Mutating an antibody against an ArsR/SmtB family repressor

The target is an ArsR/SmtB family metalloregulatory transcription factor from Tissierellales: MIEKDNIKTFKALSDNNRIKILYLLKEEKSTFKNIESNLELTQPTISHHIKILKEAGLIVEEKQGKYKCYSINKLQVELVGEYIQSLSK

The starting antibody Fv, numbered sequentially along each chain: VH: EVQLQESGAELVRPGTSVKMSCKAAGYTFSSYFMGWVKQRPGHGLEWIGDILPKKDYTNYNEKFKGKATLTADTSSSTAYMQLSSLTSEDSALYYCARGGALFNGPFDYWGQGTLVTVSA VL: DIVMTQSPASLSASVGETVTITCRASENIDSMLTWYQQKQGKSPQLLVYNADTLDEGVPSRFSGSGSGTQFSLKINSLQPEDFGSYYCQHRDFKRSTFGTGTKLEIK

Predicted structure:
């Protein structure tokens, strides 16, 4: 049941820096600057990873005051997990 | 072999409600988003909302909150949309469309549409 | 809410011509853009997803491009079956918005 966008989501998880971003966001939402501070990467590289995670639906971007904040999309993560588990049935 | 079969045309009076159905076949119904889309002649397409049956999850276009109610019956593989307090603005063709198993999937299969005509 | 604006609203062209339809988003949507084709009296059909990926069975004369706020659908060497309406769509976790539509008519 891998459909048109499912492959894109699994590919998004296949990167060390994107996994680090997800773990950073696991506990609380965070700004681009805070994500940058925790990774030794350039701003364009971090922006690229954010784009990939957003397009895969794994993170959500929202405005909080003047800042853009990112958080894990828990529903999407649950759906990915359930899909993987369904393969063992 | 994915198929979405919508219920037949409805001729209804203003102020009443109508409930239409979309019966799915050829895939695991509860695991995919189902979207609903309105089309009035000359007005293009307008997203109403989505339902994901296995999560009892609905998400509505703000414009349609209070107007549309989305439900699903997994035992019959059927999605439903009820429109309430009908006016002439609700006269339209209504499509169901299958989204992805994840939220970011496109609408890849569409029903044939249910024509609703609201007439005094 | 995101506003998706297509241009032109209507377009006349001859078989064999190449046409380009554009779609503009009111805010950055990255590549989360889908194109649908709707022939007269029929349901919409998926054409392009992820801005530039053709659905299976879609002729290679169709191509999508763009990211951010500006997107295009190009149809090379129009065929009689290409006439109809075209809609772009943005879709994310919370929102889905169709573009205003482009009607492609035979000249």
């Amino acid at each position: 049941m891998i459909e048109k966008d499912n492959i894109k989501t699994f590919k998004a998880l296949s990167d060390n820096n994107r996994i680090k971003i997800l773990y950073l966001l696991k506990e609380e939402k965070s700004t681009f600057k805070n994500i940058e501070s925790n990774l030794e990467l350039t701003q364009p590289t971090i922006s690229h990873h954010i784009k990939i995670l957003k397009e895969a639906g794994l993170i959500v971007e929202e405005k909080q005051g003047k800042y853009k904040c990112y958080s894990i999309n828990k529903l999407q993560v649950e759906l990915v997990g359930e899909y993987i588990q369904s393969l063992s049935k | 072999e994915v198929q979405l079969q919508e219920s037949g045309a409805e001729l209804v009076r203003p102020g009443t409600s109508v409930k239409m159905s979309c019966k799915a076949a050829g895939y695991t119904f509860s695991s995919y988003f189902m979207g609903w889309v309105k089309q009035r002649p000359g007005h293009g397409l307008e997203w109403i909302g989505d339902i994901l049956p296995k999560k009892d999850y609905t998400n509505y276009n703000e414009k349609f909150k209070g107007k549309a109610t989305l439900t699903a019956d997994t035992s019959s593989s059927t999605a439903y949309m009820q429109l309430s307090s009908l006016t002439s603005e609700d006269s339209a063709l209504y499509y169901c469309a299958r989204g992805g198993a994840l939220f970011n999937g496109p609408f890849d299969y569409w029903g044939q549409g249910t024509l609703v005509t609201v007439s005094a | 809410d995101i506003v998706m604006t297509q241009s032109p609203a209507s377009l006349s062209a001859s078989v064999g011509e190449t046409v380009t339809i554009t779609c503009r988003a009111s805010e950055n949507i990255d590549s989360m853009l889908t194109w649908y084709q709707q022939k007269q009296g029929k349901s919409p059909q998926l054409l392009v997803y992820n801005a530039d990926t053709l659905d299976e069975g879609v002729p290679s004369r169709f191509s999508g491009s763009g990211s951010g706020t500006q997107f295009s659908l190009k149809i090379n060497s129009l065929q009689p079956e290409d006439f109809g309406s075209y809609y772009c769509q943005h879709r994310d976790f919370k929102r889905s918005t169709f573009g205003t539509g482009t009607k492609l008519e035979i000249k």

All structures and outcomes here were computed, not measured.

The first step combined VH L52E with VL N28D, D30F and S31V. Relative to the starting design, this was predicted to reduce binding sharply. Originally, VH Leu52 lay against the target's Leu79, while VL Asp30 formed a salt bridge with its Lys54 and the VL Ser31 backbone hydrogen-bonded to its Glu55. The variant could not be placed reliably on the target, and no single mutation could be blamed.

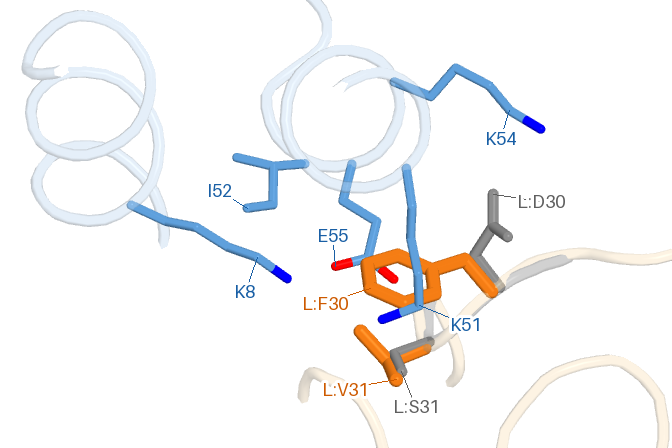
VL D30F and S31V laid onto the earlier pose near Lys51, Lys54 and Glu55, with old side chains gray, new ones orange and target residues blue. In every panel, a dashed line is a polar contact in that particular model; a bond that most other predictions lack is treated as absent in the text.

Next came VH K54D and L102M with VL D30E and F93I. The predicted effect on binding was null. VH Asp54 gave up a salt bridge to the target's Glu82, while VH Met102 left its Leu79 but reached Phe10, Gln76 and Tyr83. VL Glu30 and Ile93 largely repeated the old contacts. Gains and losses may have cancelled, and the starting design remained the running best.

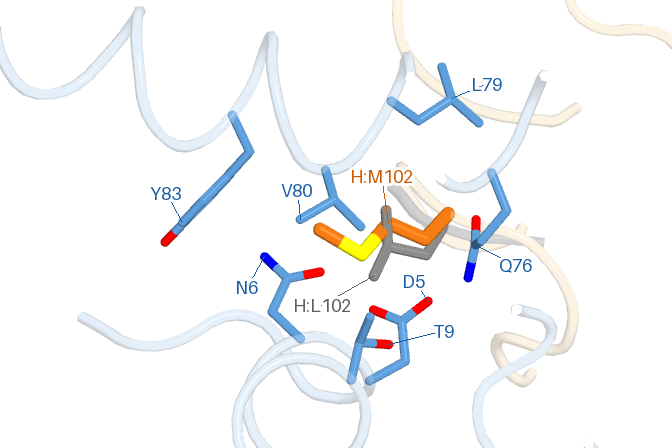
VH L102M among the target's Asn6, Thr9, Leu79, Val80 and Tyr83.

After VH F33T and D108Y, predicted binding was on par with the running best. The smaller VH Thr33 lost touch with the target's Leu79, and VH Tyr108 traded a salt bridge to its Lys4 for contact with Asp5. Neither old interaction appeared indispensable, but the pair was not kept.

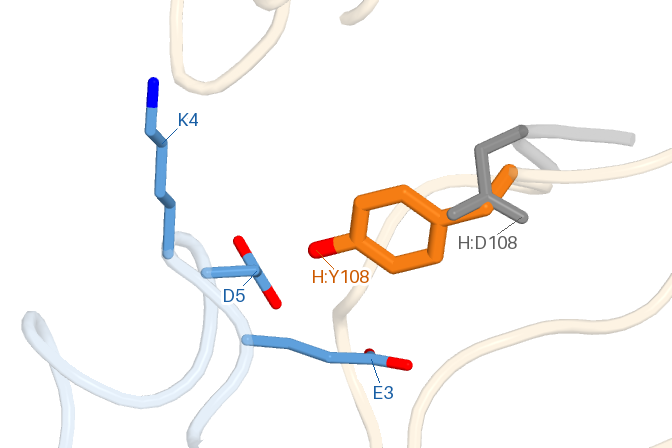
VH D108Y near the target's Glu3, Lys4 and Asp5.

VH F103T, in CDR-H3, was predicted to improve binding. Phenylalanine had rested against the target's Gln76 and hydrogen-bonded to it through the backbone. Threonine preserved both interactions, added another hydrogen bond to Gln76 and touched Leu75. Its hydroxyl and methyl groups plausibly suited this partly polar, partly greasy spot, and the variant became the running best.

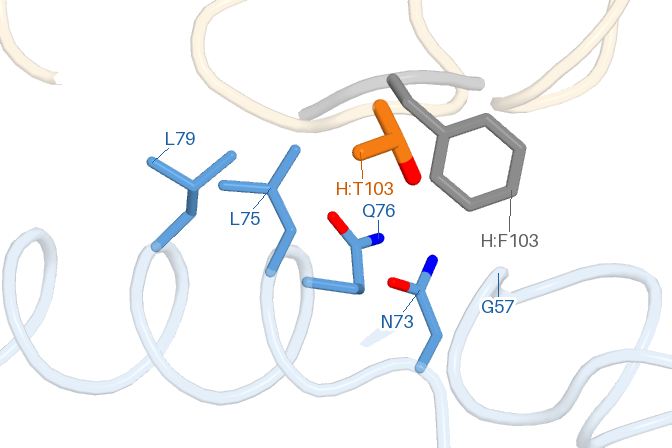
VH F103T beside the target's Asn73, Leu75 and Gln76.

The computed effect of the neighboring mutation VH L102F was favorable. Leucine had nestled among the target's Asn6, Thr9, Leu79 and Val80. The larger ring kept those neighbors and extended to Phe10, Gln76 and Tyr83, probably filling more of this largely hydrophobic pocket between helices. It was carried forward.

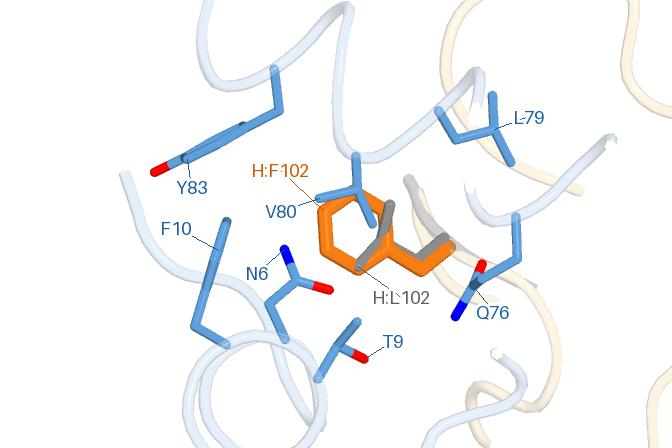
VH L102F with the target's Thr9, Phe10, Leu79, Val80 and Tyr83.

With the reversion VH T103F, modelled binding was worse than that of the running best. The ring touched the target's Asn73, Leu75 and Gln76 but could not make threonine's side-chain hydrogen bond, and VL Phe93 lost contact with Asn73 and Leu75. Threonine stayed, now favored with either leucine or phenylalanine beside it.

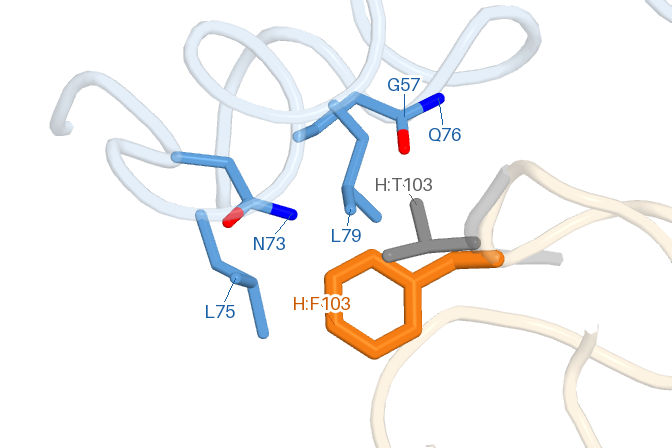
VH T103F near the target's Asn73, Leu75 and Gln76.

VH R98K did essentially nothing to predicted binding. Arginine had formed a salt bridge with the target's Glu3, whereas the shorter lysine found no lasting partner. That bridge apparently contributed little here, though arginine was retained.

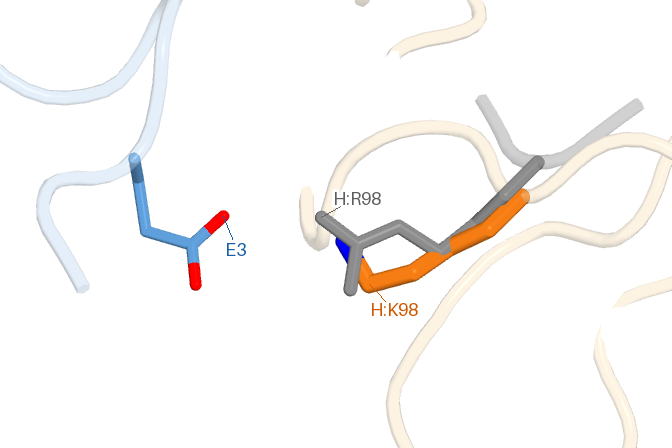
VH R98K and the target's Glu3.

The following step joined VH T103R and N104L to VL S31Y and Y49M. Its predicted effect was strongly unfavorable, and it was dropped. It replaced VH Thr103, with its hydrogen bonds to the target's Gln76, and VL Tyr49, which had leaned on the target's Lys4. Bulkier residues may have crowded the interface, but the model gave no dependable arrangement to check that against.

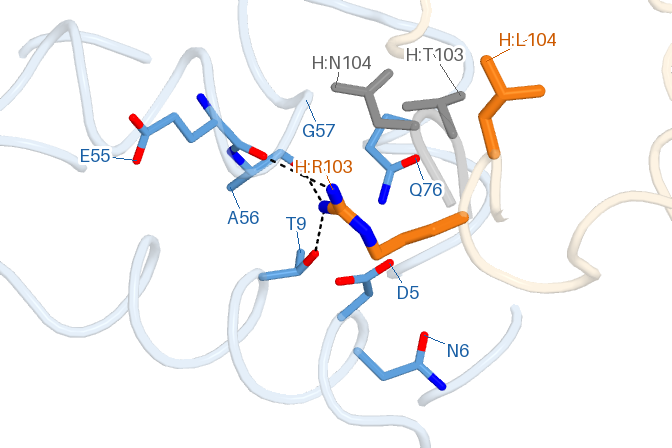
VH T103R and N104L near the target's Asp5, Asn6, Glu55 and Gln76.

Binding after VH D108L was computed to match the running best. Aspartate had touched the target's Lys4 while sitting close to the like-charged Glu3. Leucine removed that repulsion but only grazed Glu3, and nearby binder residues lost contact with Lys4. The apparent trade was not adopted.

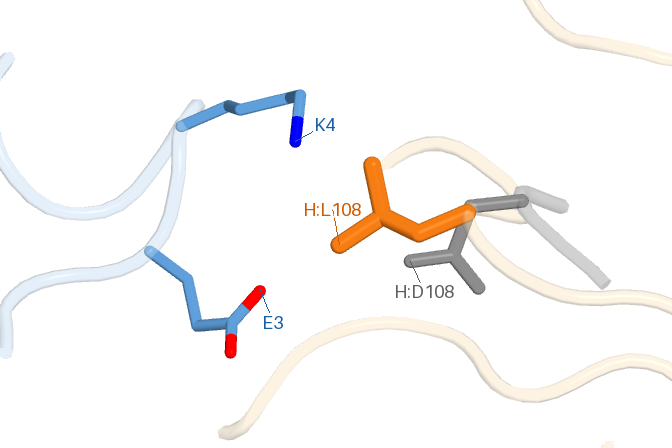
VH D108L beside the target's Glu3 and Lys4.

VH F102P, T103Y and P106S, together with VL D30Y, were predicted to reduce binding greatly. VH Pro102 reached only the target's Leu79 and Val80, VH Tyr103 kept just the backbone bond to Gln76, and VH Ser106 let go of Lys4. VL Tyr30 still lay along the target's Lys51, Lys54 and Glu55. The loss of so much CDR-H3 contact was the likeliest cause, and the variant was discarded.

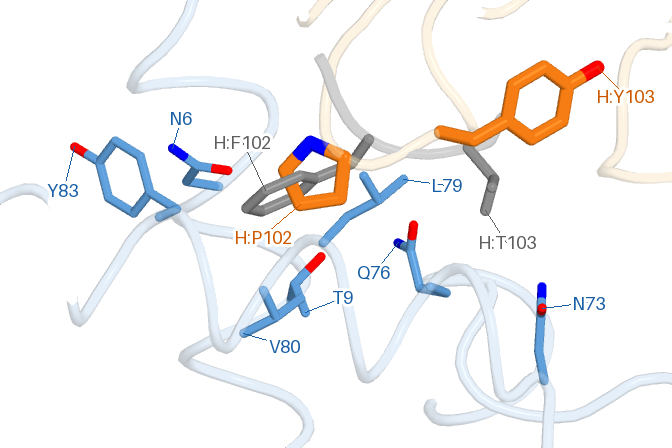
VH F102P and T103Y with the target's Gln76, Leu79, Val80 and Tyr83.

VL D30Y was then paired with VL K94N, and the predicted effect was favorable. VL Asp30 had bridged to the target's Lys54 but sat near the like-charged Glu55. Tyrosine covered the same stretch without the charge and reached a hydrogen bond with Glu61, while VL Asp92 took over the bridge to Lys54. VL Asn94 gave up lysine's contacts with the target's Val60 and Glu62. The contacts pointed to tyrosine as the contributor, though it was not tested alone. Both mutations entered the running best.

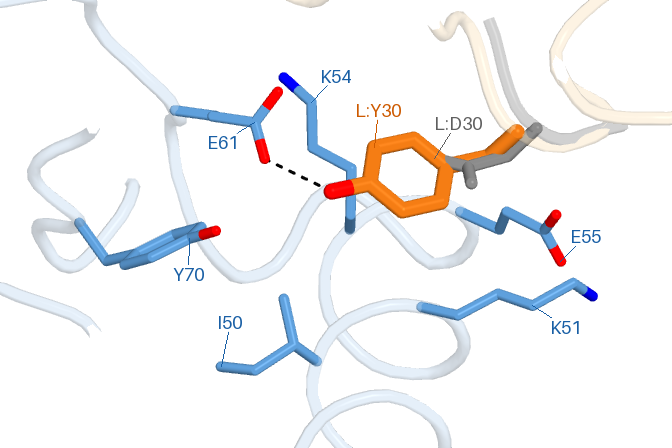
VL D30Y with the target's Lys51, Lys54, Glu55 and Glu61.

After VL D92W, binding was expected to be worse than that of the running best. Tryptophan touched the target's Lys54 and Val60 and hydrogen-bonded to the Lys54 backbone, but the salt bridge disappeared, as did VL Tyr30's hold on Glu61. A small acid seemed to serve this lysine better than a large ring, so aspartate remained.

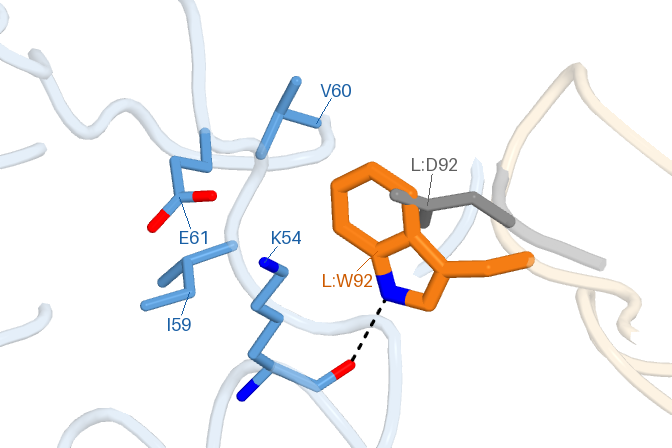
VL D92W near the target's Lys54, Val60 and Glu61.

VH A101Y, F102L and D108L, combined with VL M32I, were predicted to improve binding. VH Ala101 had only brushed the target's Leu79, whereas tyrosine spread across Ile2, Leu79 and Tyr83. VH Leu102 gave up Phe10 and Tyr83 but gained Ile2, and the backbones of VH residues 101, 102 and 104 all hydrogen-bonded to the target's Asn6. VH Leu108 lay against its Glu3 and Lys4, and VL Ile32 kept methionine's contacts. Tyr101 may have made a ring at 102 less necessary, but the credit could not be divided. All four were carried forward.

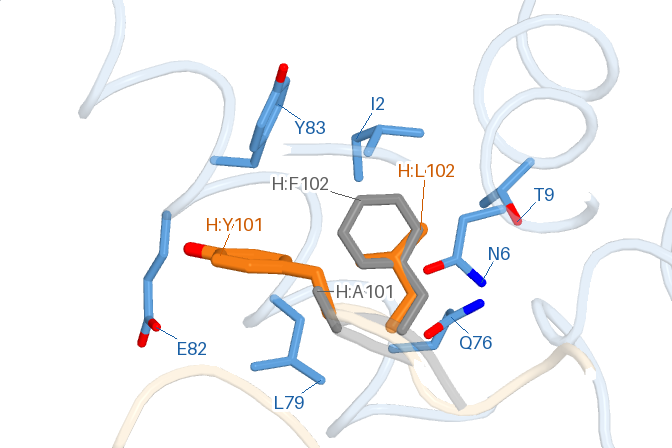
VH F102L and A101Y among the target's Ile2, Asn6, Leu79 and Tyr83.

The modelled effect of VL D55E, in CDR-L2, was unfavorable. Both acids formed a salt bridge with the target's Lys4, so the local contact did not explain it. Elsewhere, VH Tyr101 and Leu102 lost the target's Ile2, and Tyr101 lost its bond to Asn6. The longer side chain may have shifted the target's N-terminus, and it was not kept.

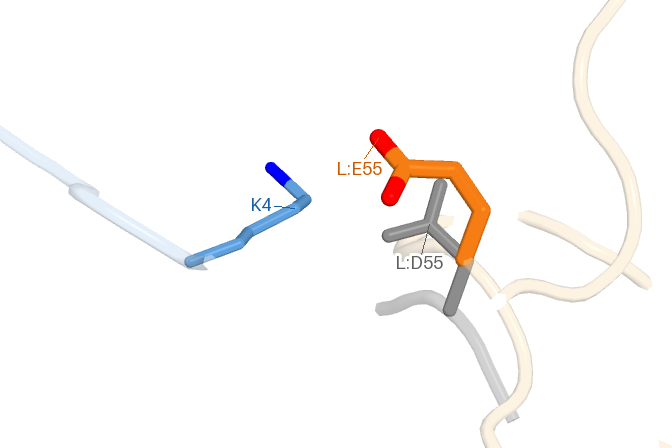
VL D55E and the target's Lys4.

With VH L108D, predicted binding fell below the running best. Aspartate regained its salt bridge to the target's Lys4, yet the same CDR-H3 contacts with Ile2 and Asn6 vanished. Leucine had made no difference earlier, so its value probably depended on the mutations that arrived with it, perhaps by holding the target's N-terminus against VH Tyr101. Leucine stayed.

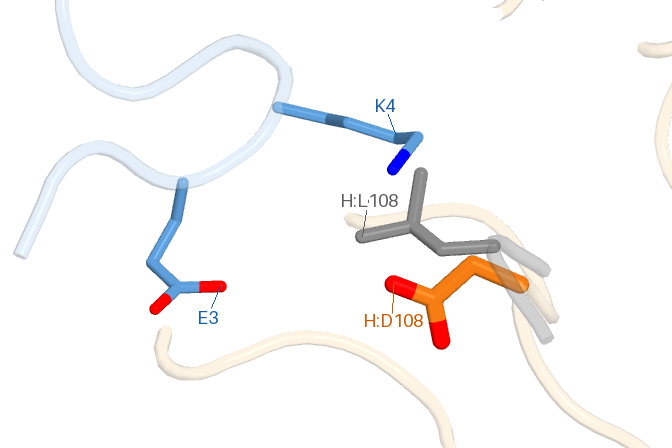
VH L108D beside the target's Glu3 and Lys4.

The overall best design carried VH A101Y, F103T and D108L and VL D30Y, M32I and K94N. It had a confidently modelled interface and was predicted to bind far better than the start.

Its sequence: VH: EVQLQESGAELVRPGTSVKMSCKAAGYTFSSYFMGWVKQRPGHGLEWIGDILPKKDYTNYNEKFKGKATLTADTSSSTAYMQLSSLTSEDSALYYCARGGYLTNGPFLYWGQGTLVTVSA VL: DIVMTQSPASLSASVGETVTITCRASENIYSILTWYQQKQGKSPQLLVYNADTLDEGVPSRFSGSGSGTQFSLKINSLQPEDFGSYYCQHRDFNRSTFGTGTKLEIK

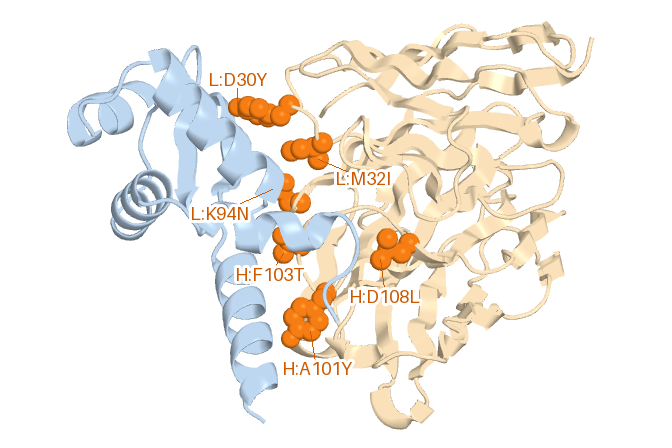
The final complex, with the target pale blue, the binder pale orange and side chains that differ from the start as orange spheres.

Against this target, the predictions favor a CDR-H3 that covers Ile2, Leu79, Val80 and Tyr83 with substantial hydrophobic side chains. That meant phenylalanine at VH 102, or leucine there alongside Tyr101, with backbone hydrogen bonds to the target's Asn6. VH 103 did best as a small hydrogen-bonding threonine facing Gln76, and leucine was preferred at VH 108 in the final setting.

On the light chain, they favor tyrosine at VL 30 along the target's Lys51, Lys54, Glu55 and Glu61, with aspartates at VL 92 and 55 to meet its Lys54 and Lys4. They argue against large rings at VH 103 or VL 92, a longer acid at VL 55 and, less certainly, proline at VH 102. They also discourage adding a salt bridge at the expense of CDR-H3's grip on the target's N-terminus.